A binder to this site on a Mesorhizobium non-heme iron oxygenase ferredoxin subunit has to cover an exposed phenylalanine and a proline while accommodating the polar groups around them: several carboxylates, an arginine and stretches of open backbone. The candidate here was an 86-residue helical minibinder. Every structure and effect described was predicted, and none came from a binding measurement.

Target sequence: MANEKWVEAVGITDVPVDDVVRWDHEGLSYAIYRLGGDEFFASSNICTHEHAYLSEGFLEHGVIECPRHSGRFDVRTGDPLGAPVCDAVKIFPVKVENGSVFVQVEG

Starting binder: SEEEEERREEARHEMFKKFKEIRRNAKKMSKEELMEELEEAYDKMKKLAEEFDDDEEYKYLYAQFLRLARMIDPELYEYFKKKINQ

The two are predicted to dock like this:
């Protein structure tokens, strides 16, 4: 299990439905995804292939596409999907409390 | 320079924000309205590409724009693909 630090990141209204936003915390960049009306996920914002920002890509059906090399990742698991072959993107636990998305960062 | 890199990052952010806005509203728009929105975005992107004069960054912007067009409409995708490859 990941460590114990929960950080308040963004409000749920800051993440458009079926979209992704960038959240920076302590020198690291995160991508926060909203699937449907009420599911939120978080990953590292850095694409494992070219250090591109995943938050600048398009989210479609739970899949985020890296804007530089078209690498695709499942936002729920971080797993790469199809070619080109690349490493998984790190996923961080999230929870929603009091209208805000919290991310469990390693601290 | 550090100030120039900040300007580039802000400009990229603005363009990606515009692309996402168009995608989010696309199903509420006619094909004619979509063409107008995409033309406006294309013109902004082209101006930014000329300002930065950086082959890698503008290829990146154009690739994302074409992904947007393809998600919206195959005919609009082909139109802009030809326009970009001029």
């Amino acid at each position: 299990m990941a460590n114990e630090k929960w950080v308040e990141a963004v409000g749920i209204t800051d993440v458009p439905v079926d979209d992704v936003v960038r959240w920076d915390h302590e020198g690291l960049s995160y991508a926060i995804y909203r699937l449907g009306g009420d599911e939120f996920f978080a990953s590292s914002n850095i694409c494992t292939h070219e250090h591109a920002y995943l938050s600048e890509g398009f989210l479609e059906h739970g899949v985020i596409e890296c804007p530089r090399h078209s690498g695709r990742f499942d936002v729920r698991t971080g797993d790469p999907l199809g070619a080109p072959v690349c490493d998984a993107v790190k996923i961080f636990p999230v929870k929603v409390e009091n209208g805000s998305v919290f991310v469990q960062v390693e601290g | 320079s550090e100030e120039e890199e900040e300007r580039r990052e802000e400009a990229r952010h603005e363009m990606f924000k515009k692309f996402k806005e168009i995608r989010r509203n696309a199903k509420k728009m006619s094909k004619e309205e979509l063409m107008e929105e995409l033309e406006e975005a294309y013109d902004k992107m082209k101006k930014l590409a000329e300002e930065f004069d950086d082959d890698e960054e503008y290829k990146y912007l154009y690739a994302q724009f074409l992904r947007l067009a393809r998600m919206i409409d195959p005919e609009l995708y082909e139109y802009f693909k030809k326009k970009i490859n001029q």

In the starting model, binder helices 1 and 3 surrounded target F58 with F19, R23, Q64, R67, L68 and M71, while salt bridges lined the rim. Each round applied one or more swaps to the parent, the best design up to that point. Swaps always refer to binder residues.

## Round 1: E9->A + F16->L + R67->K

Predicted affinity decreased sharply with E9->A + F16->L + R67->K. In the parent, binder E9 had grazed target Y53, binder F16 had rested against target E56, and binder R67 had contacted target F58, E65, P67 and S70. The variant could not be placed reliably, so no single swap could be blamed, and it was dropped.

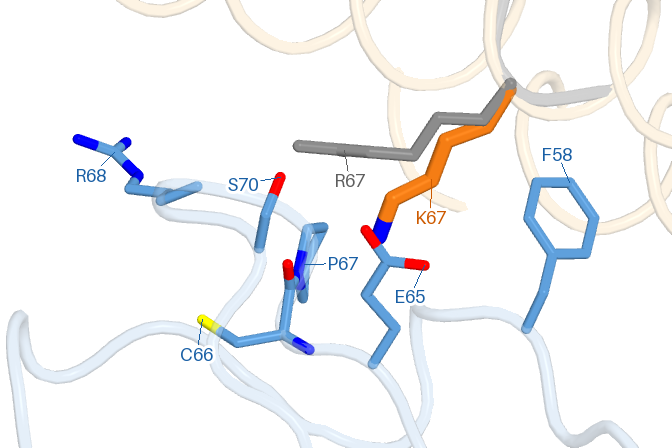
R67->K overlaid on the parent's pose near target F58, E65, P67 and S70, with the old side chain gray, the new one orange and target residues blue. In every panel, a dashed line is a polar contact in that particular model; the text goes by what most predictions agree on, which may be fewer bonds.

## Round 2: Y60->D

Y60->D, in helix 3, increased predicted affinity and gave a new parent. The tyrosine had lain against target P67 and R68. Aspartate gave up the proline contact but formed a salt bridge with R68, as did binder E9. Pairing that arginine with carboxylates probably outweighed the costs, which included binder R12 losing its bridge to target E56 and sitting near the like-charged R68.

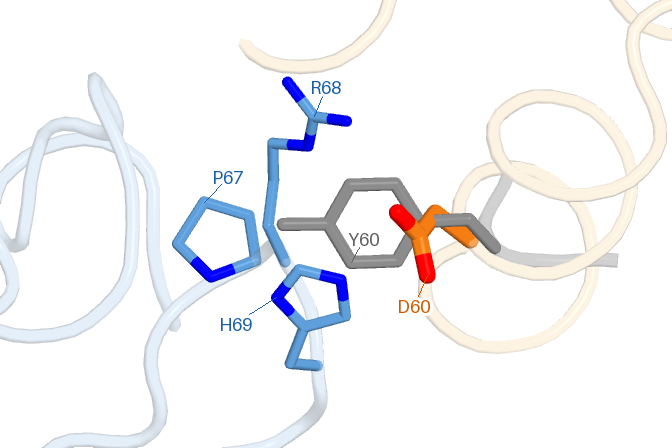
Y60->D beside target P67, R68 and H69, with the old binder overlaid on the new pose.

## Round 3: M71->L

With M71->L, predicted affinity increased, and the swap was kept. Both side chains reached from helix 3 to target F58 and E60, so the contacts did not explain the gain. Leucine, being less flexible, may have lost less freedom on binding.

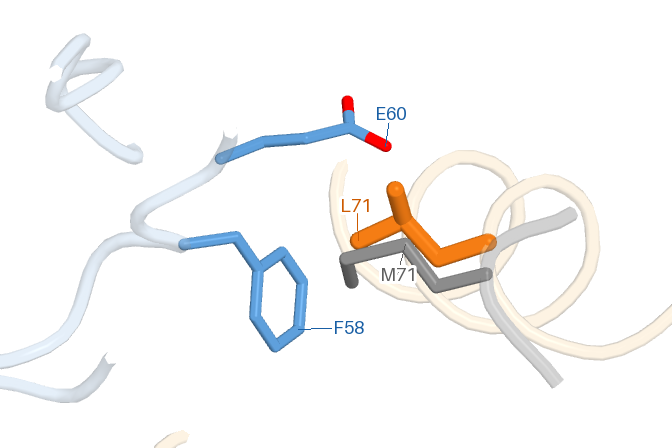
M71->L next to target F58 and E60.

## Round 4: Q64->K

Q64->K caused a large decrease in predicted affinity and was discarded. This helix 3 glutamine had touched target F58 and P67 and hydrogen-bonded to the backbone of target E56. Lysine kept F58 and gained a salt bridge to target E65, but lost the other contacts, and the binder shifted. The new charge pair apparently could not replace the amide's fit.

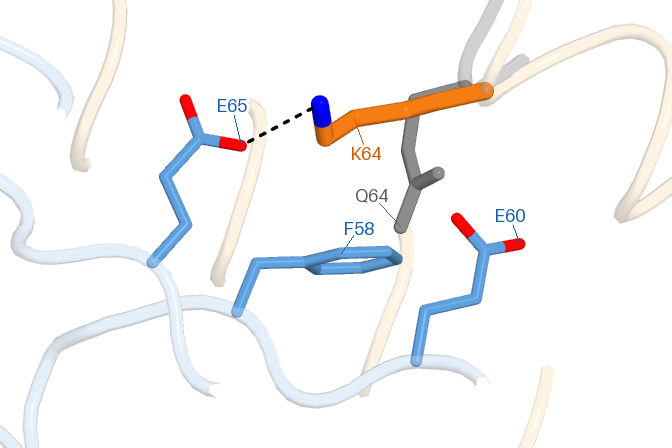
Q64->K near target F58, E60 and E65, with the old binder overlaid on the new pose.

## Round 5: K18->R

Predicted affinity was essentially unchanged by K18->R, so the parent stayed. The swap preserved the charge at a helix 1 position where neither residue made lasting contact with the target.

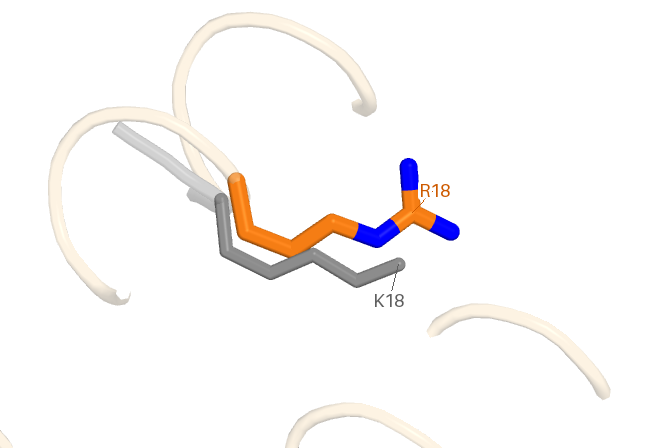
K18->R, with no target residue near enough to show.

## Round 6: Q64->S

A steep decrease in predicted affinity followed Q64->S, which was rejected. Serine only brushed target E56, F58 and P67. Although polar like glutamine, it was probably too short to fill the space or reach the backbone. Together with the lysine result, this suggested that both length and chemistry mattered here.

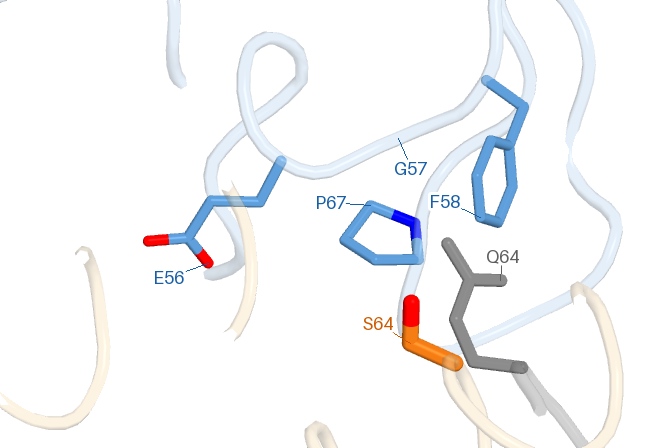
Q64->S among target E56, G57, F58 and P67.

## Round 7: K17->R + E57->A + Q64->S

The combination K17->R + E57->A + Q64->S greatly decreased predicted affinity and was set aside. Binder positions 17 and 57 had no stable target contact before or after, and serine again only skimmed target F58 and P67. Q64->S had been costly enough alone to be the likely cause, leaving the effects of its companions unknown.

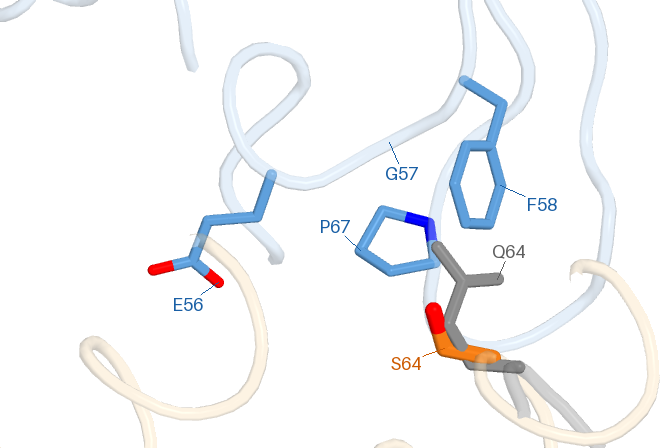
The Q64->S swap of this combination, with target E56, G57, F58 and P67.

## Round 8: R67->N

R67->N decreased predicted affinity by a wide margin, and the parent stood. From helix 3, arginine had lain against target F58, formed a salt bridge with target E65, and hydrogen-bonded to the target's S70 and P67 backbone. Short, neutral asparagine retained only F58, suggesting that charge, reach or both were needed.

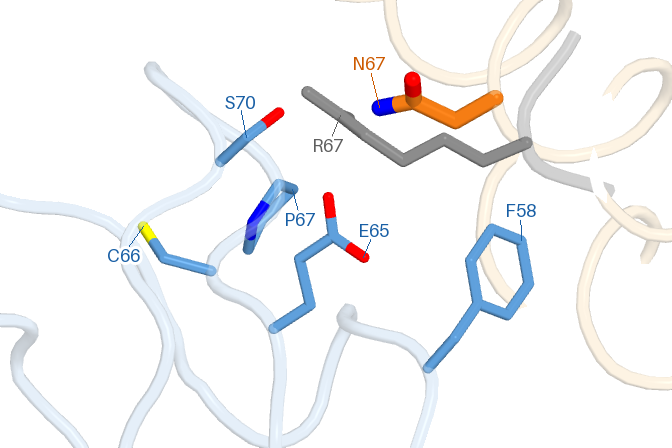
R67->N with target F58, E65, P67 and S70.

## Round 9: R67->K

On its own, R67->K left predicted affinity about level and was not adopted. Lysine lost arginine's hydrogen bonds but still touched target F58 and paired with target E65. A long, positive side chain therefore seemed to be the main requirement, and this swap alone was unlikely to explain round 1.

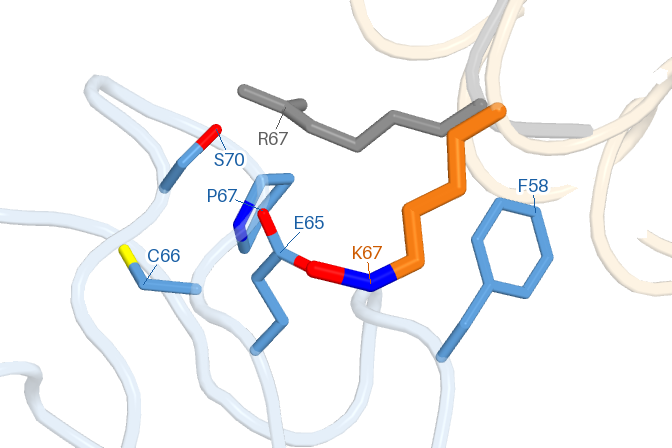
R67->K with target F58, E65, P67 and S70.

## Round 10: R8->K + K17->R

Predicted affinity increased with R8->K + K17->R, and both helix 1 swaps passed into the parent. Position 8 made no lasting contact either way. At position 17, where lysine had lacked a steady partner, arginine settled against target E56 and formed a salt bridge. That was a plausible source of the gain, although neither swap was tested alone and the bridge had not appeared in round 7.

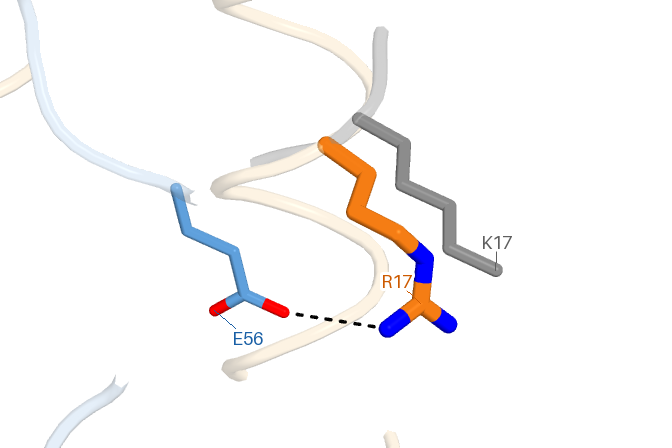
K17->R beside target E56.

## Round 11: K20->W + L71->F

K20->W + L71->F brought a large decrease in predicted affinity and was abandoned. Binder K20, in helix 1, had paired with target D19, lain along target E56 and F58, and hydrogen-bonded to the backbone of target G57. Binder L71 had covered target F58 and E60. No dependable binding arrangement emerged for the variant. Lost charge or aromatic bulk at either position could have been responsible.

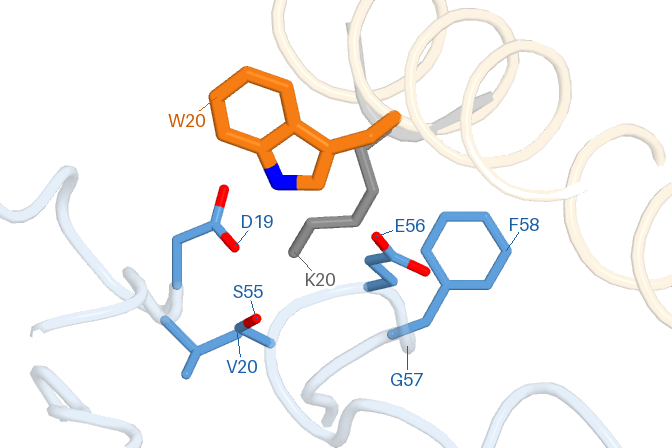
K20->W overlaid on the parent's pose near target D19, E56, G57 and F58.

## Round 12: E14->K + R70->E + Y77->H

Together, E14->K + R70->E + Y77->H increased predicted affinity and were carried forward. None of these positions, in helices 1, 3 and 4 respectively, engaged the target steadily before or after. Elsewhere, binder R23 gained a salt bridge to target E60, and binder K20 nestled against target G57. The benefit may have been indirect and could not be assigned to one swap.

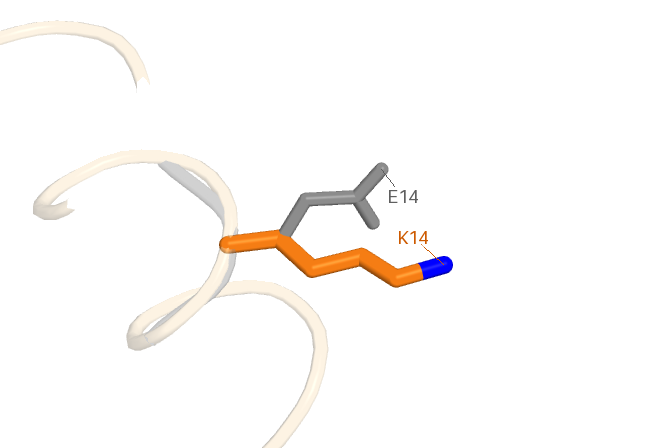
E14->K, with no target residue close enough to draw.

## Round 13: K44->R

K44->R made no appreciable difference to predicted affinity and was not kept. Neither side chain at this helix 2 position held a contact with the target.

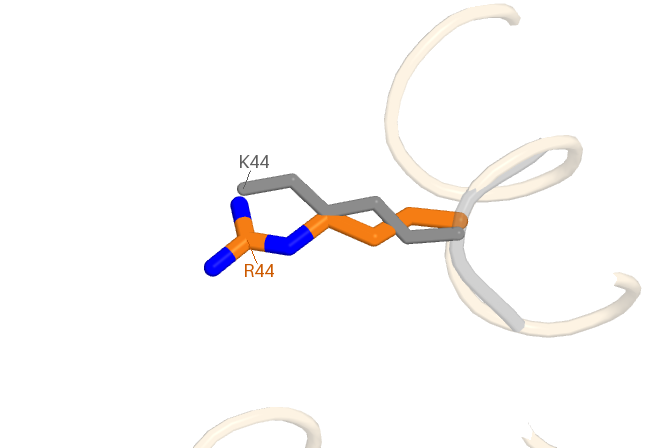
K44->R, with no target residue in range.

## Round 14: K46->E

Predicted affinity held steady after K46->E, and the parent was retained. This helix 2 position also lay outside the interface, which probably explained why even a charge reversal was tolerated.

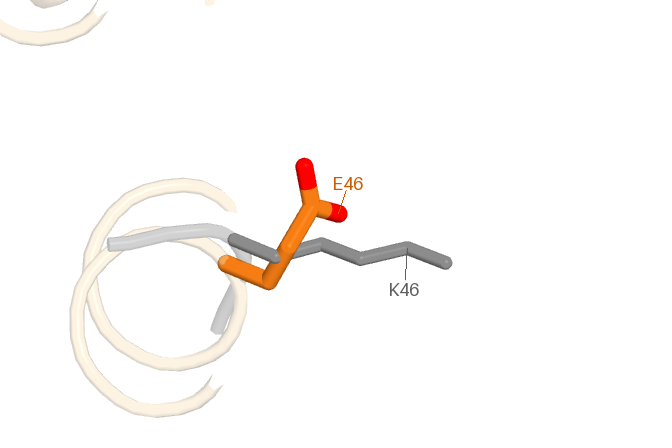
K46->E, with no target residue nearby to show.

## Round 15: E6->R + A69->T

E6->R + A69->T left predicted affinity much as it was, and neither swap was taken up. Although they belonged to the two binding helices, neither position had a steady target partner before or after.

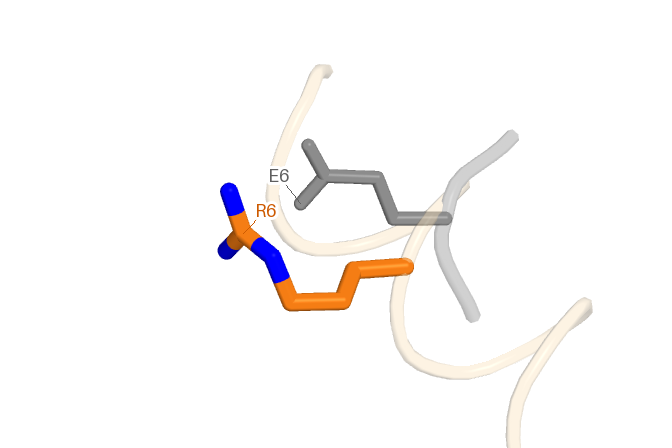
E6->R, with no target residue within drawing distance.

## Round 16: R12->H + K20->V + D60->S

Predicted affinity decreased heavily with R12->H + K20->V + D60->S, leaving the parent in place. The variant had no trustworthy placement on the target. Histidine might have eased repulsion from target R68, but valine and serine could not preserve the salt bridges to target D19 and R68. Those losses were plausible causes, though the swaps were not separated.

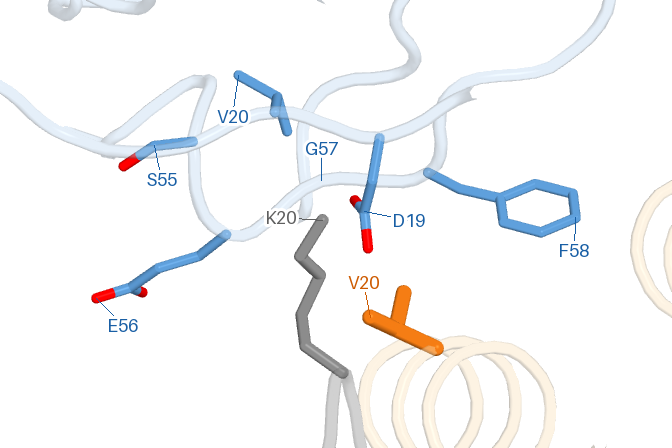
K20->V overlaid on the parent's pose near target D19, E56, G57 and F58.

## The final design and what the predictions favor

The best design came from round 12 and carried R8->K + E14->K + K17->R + Y60->D + R70->E + M71->L + Y77->H. Its predicted affinity was far higher than at the start, and its interface was modelled with confidence.

Final binder: SEEEEERKEEARHKMFRKFKEIRRNAKKMSKEELMEELEEAYDKMKKLAEEFDDDEEYKDLYAQFLRLAELIDPELHEYFKKKINQ

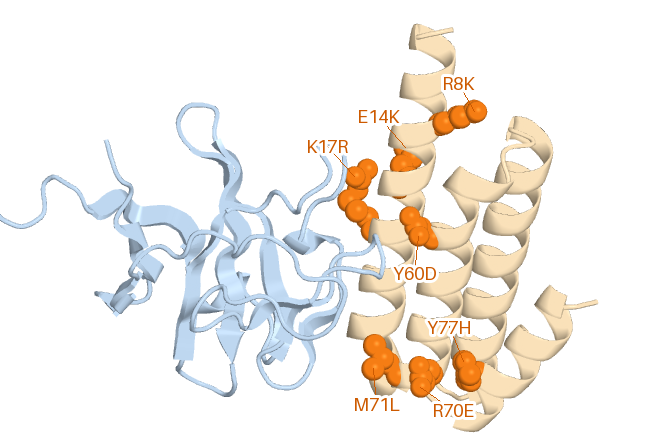
The final complex, with the target pale blue, the binder pale orange and side chains changed from the start as orange spheres.

The predictions favor enclosing target F58 with binder K20, R23, Q64, R67, L68 and L71. Glutamine is preferred at position 64, where it also touches target P67, and leucine over methionine at 71. Position 67 calls for a long, positive side chain, arginine or lysine, to reach target E65.

Around this center, they favor complementary charges: binder K20 and R24 facing target D19, binder R17 facing target E56, binder R23 facing target E60, and binder D60 and E9 facing target R68. Of these, only D60 was tested by a single swap. Binder H13 and F16 extend the modelled interface over target Y53, E56 and P67.

The predictions argue against serine or lysine at binder position 64 and a short, neutral residue at 67. Replacing K20 also looks risky, though it was only tried alongside other swaps. Changes outside the interface were mostly tolerated, so the priority is a close fit around target F58 with the surrounding charges paired.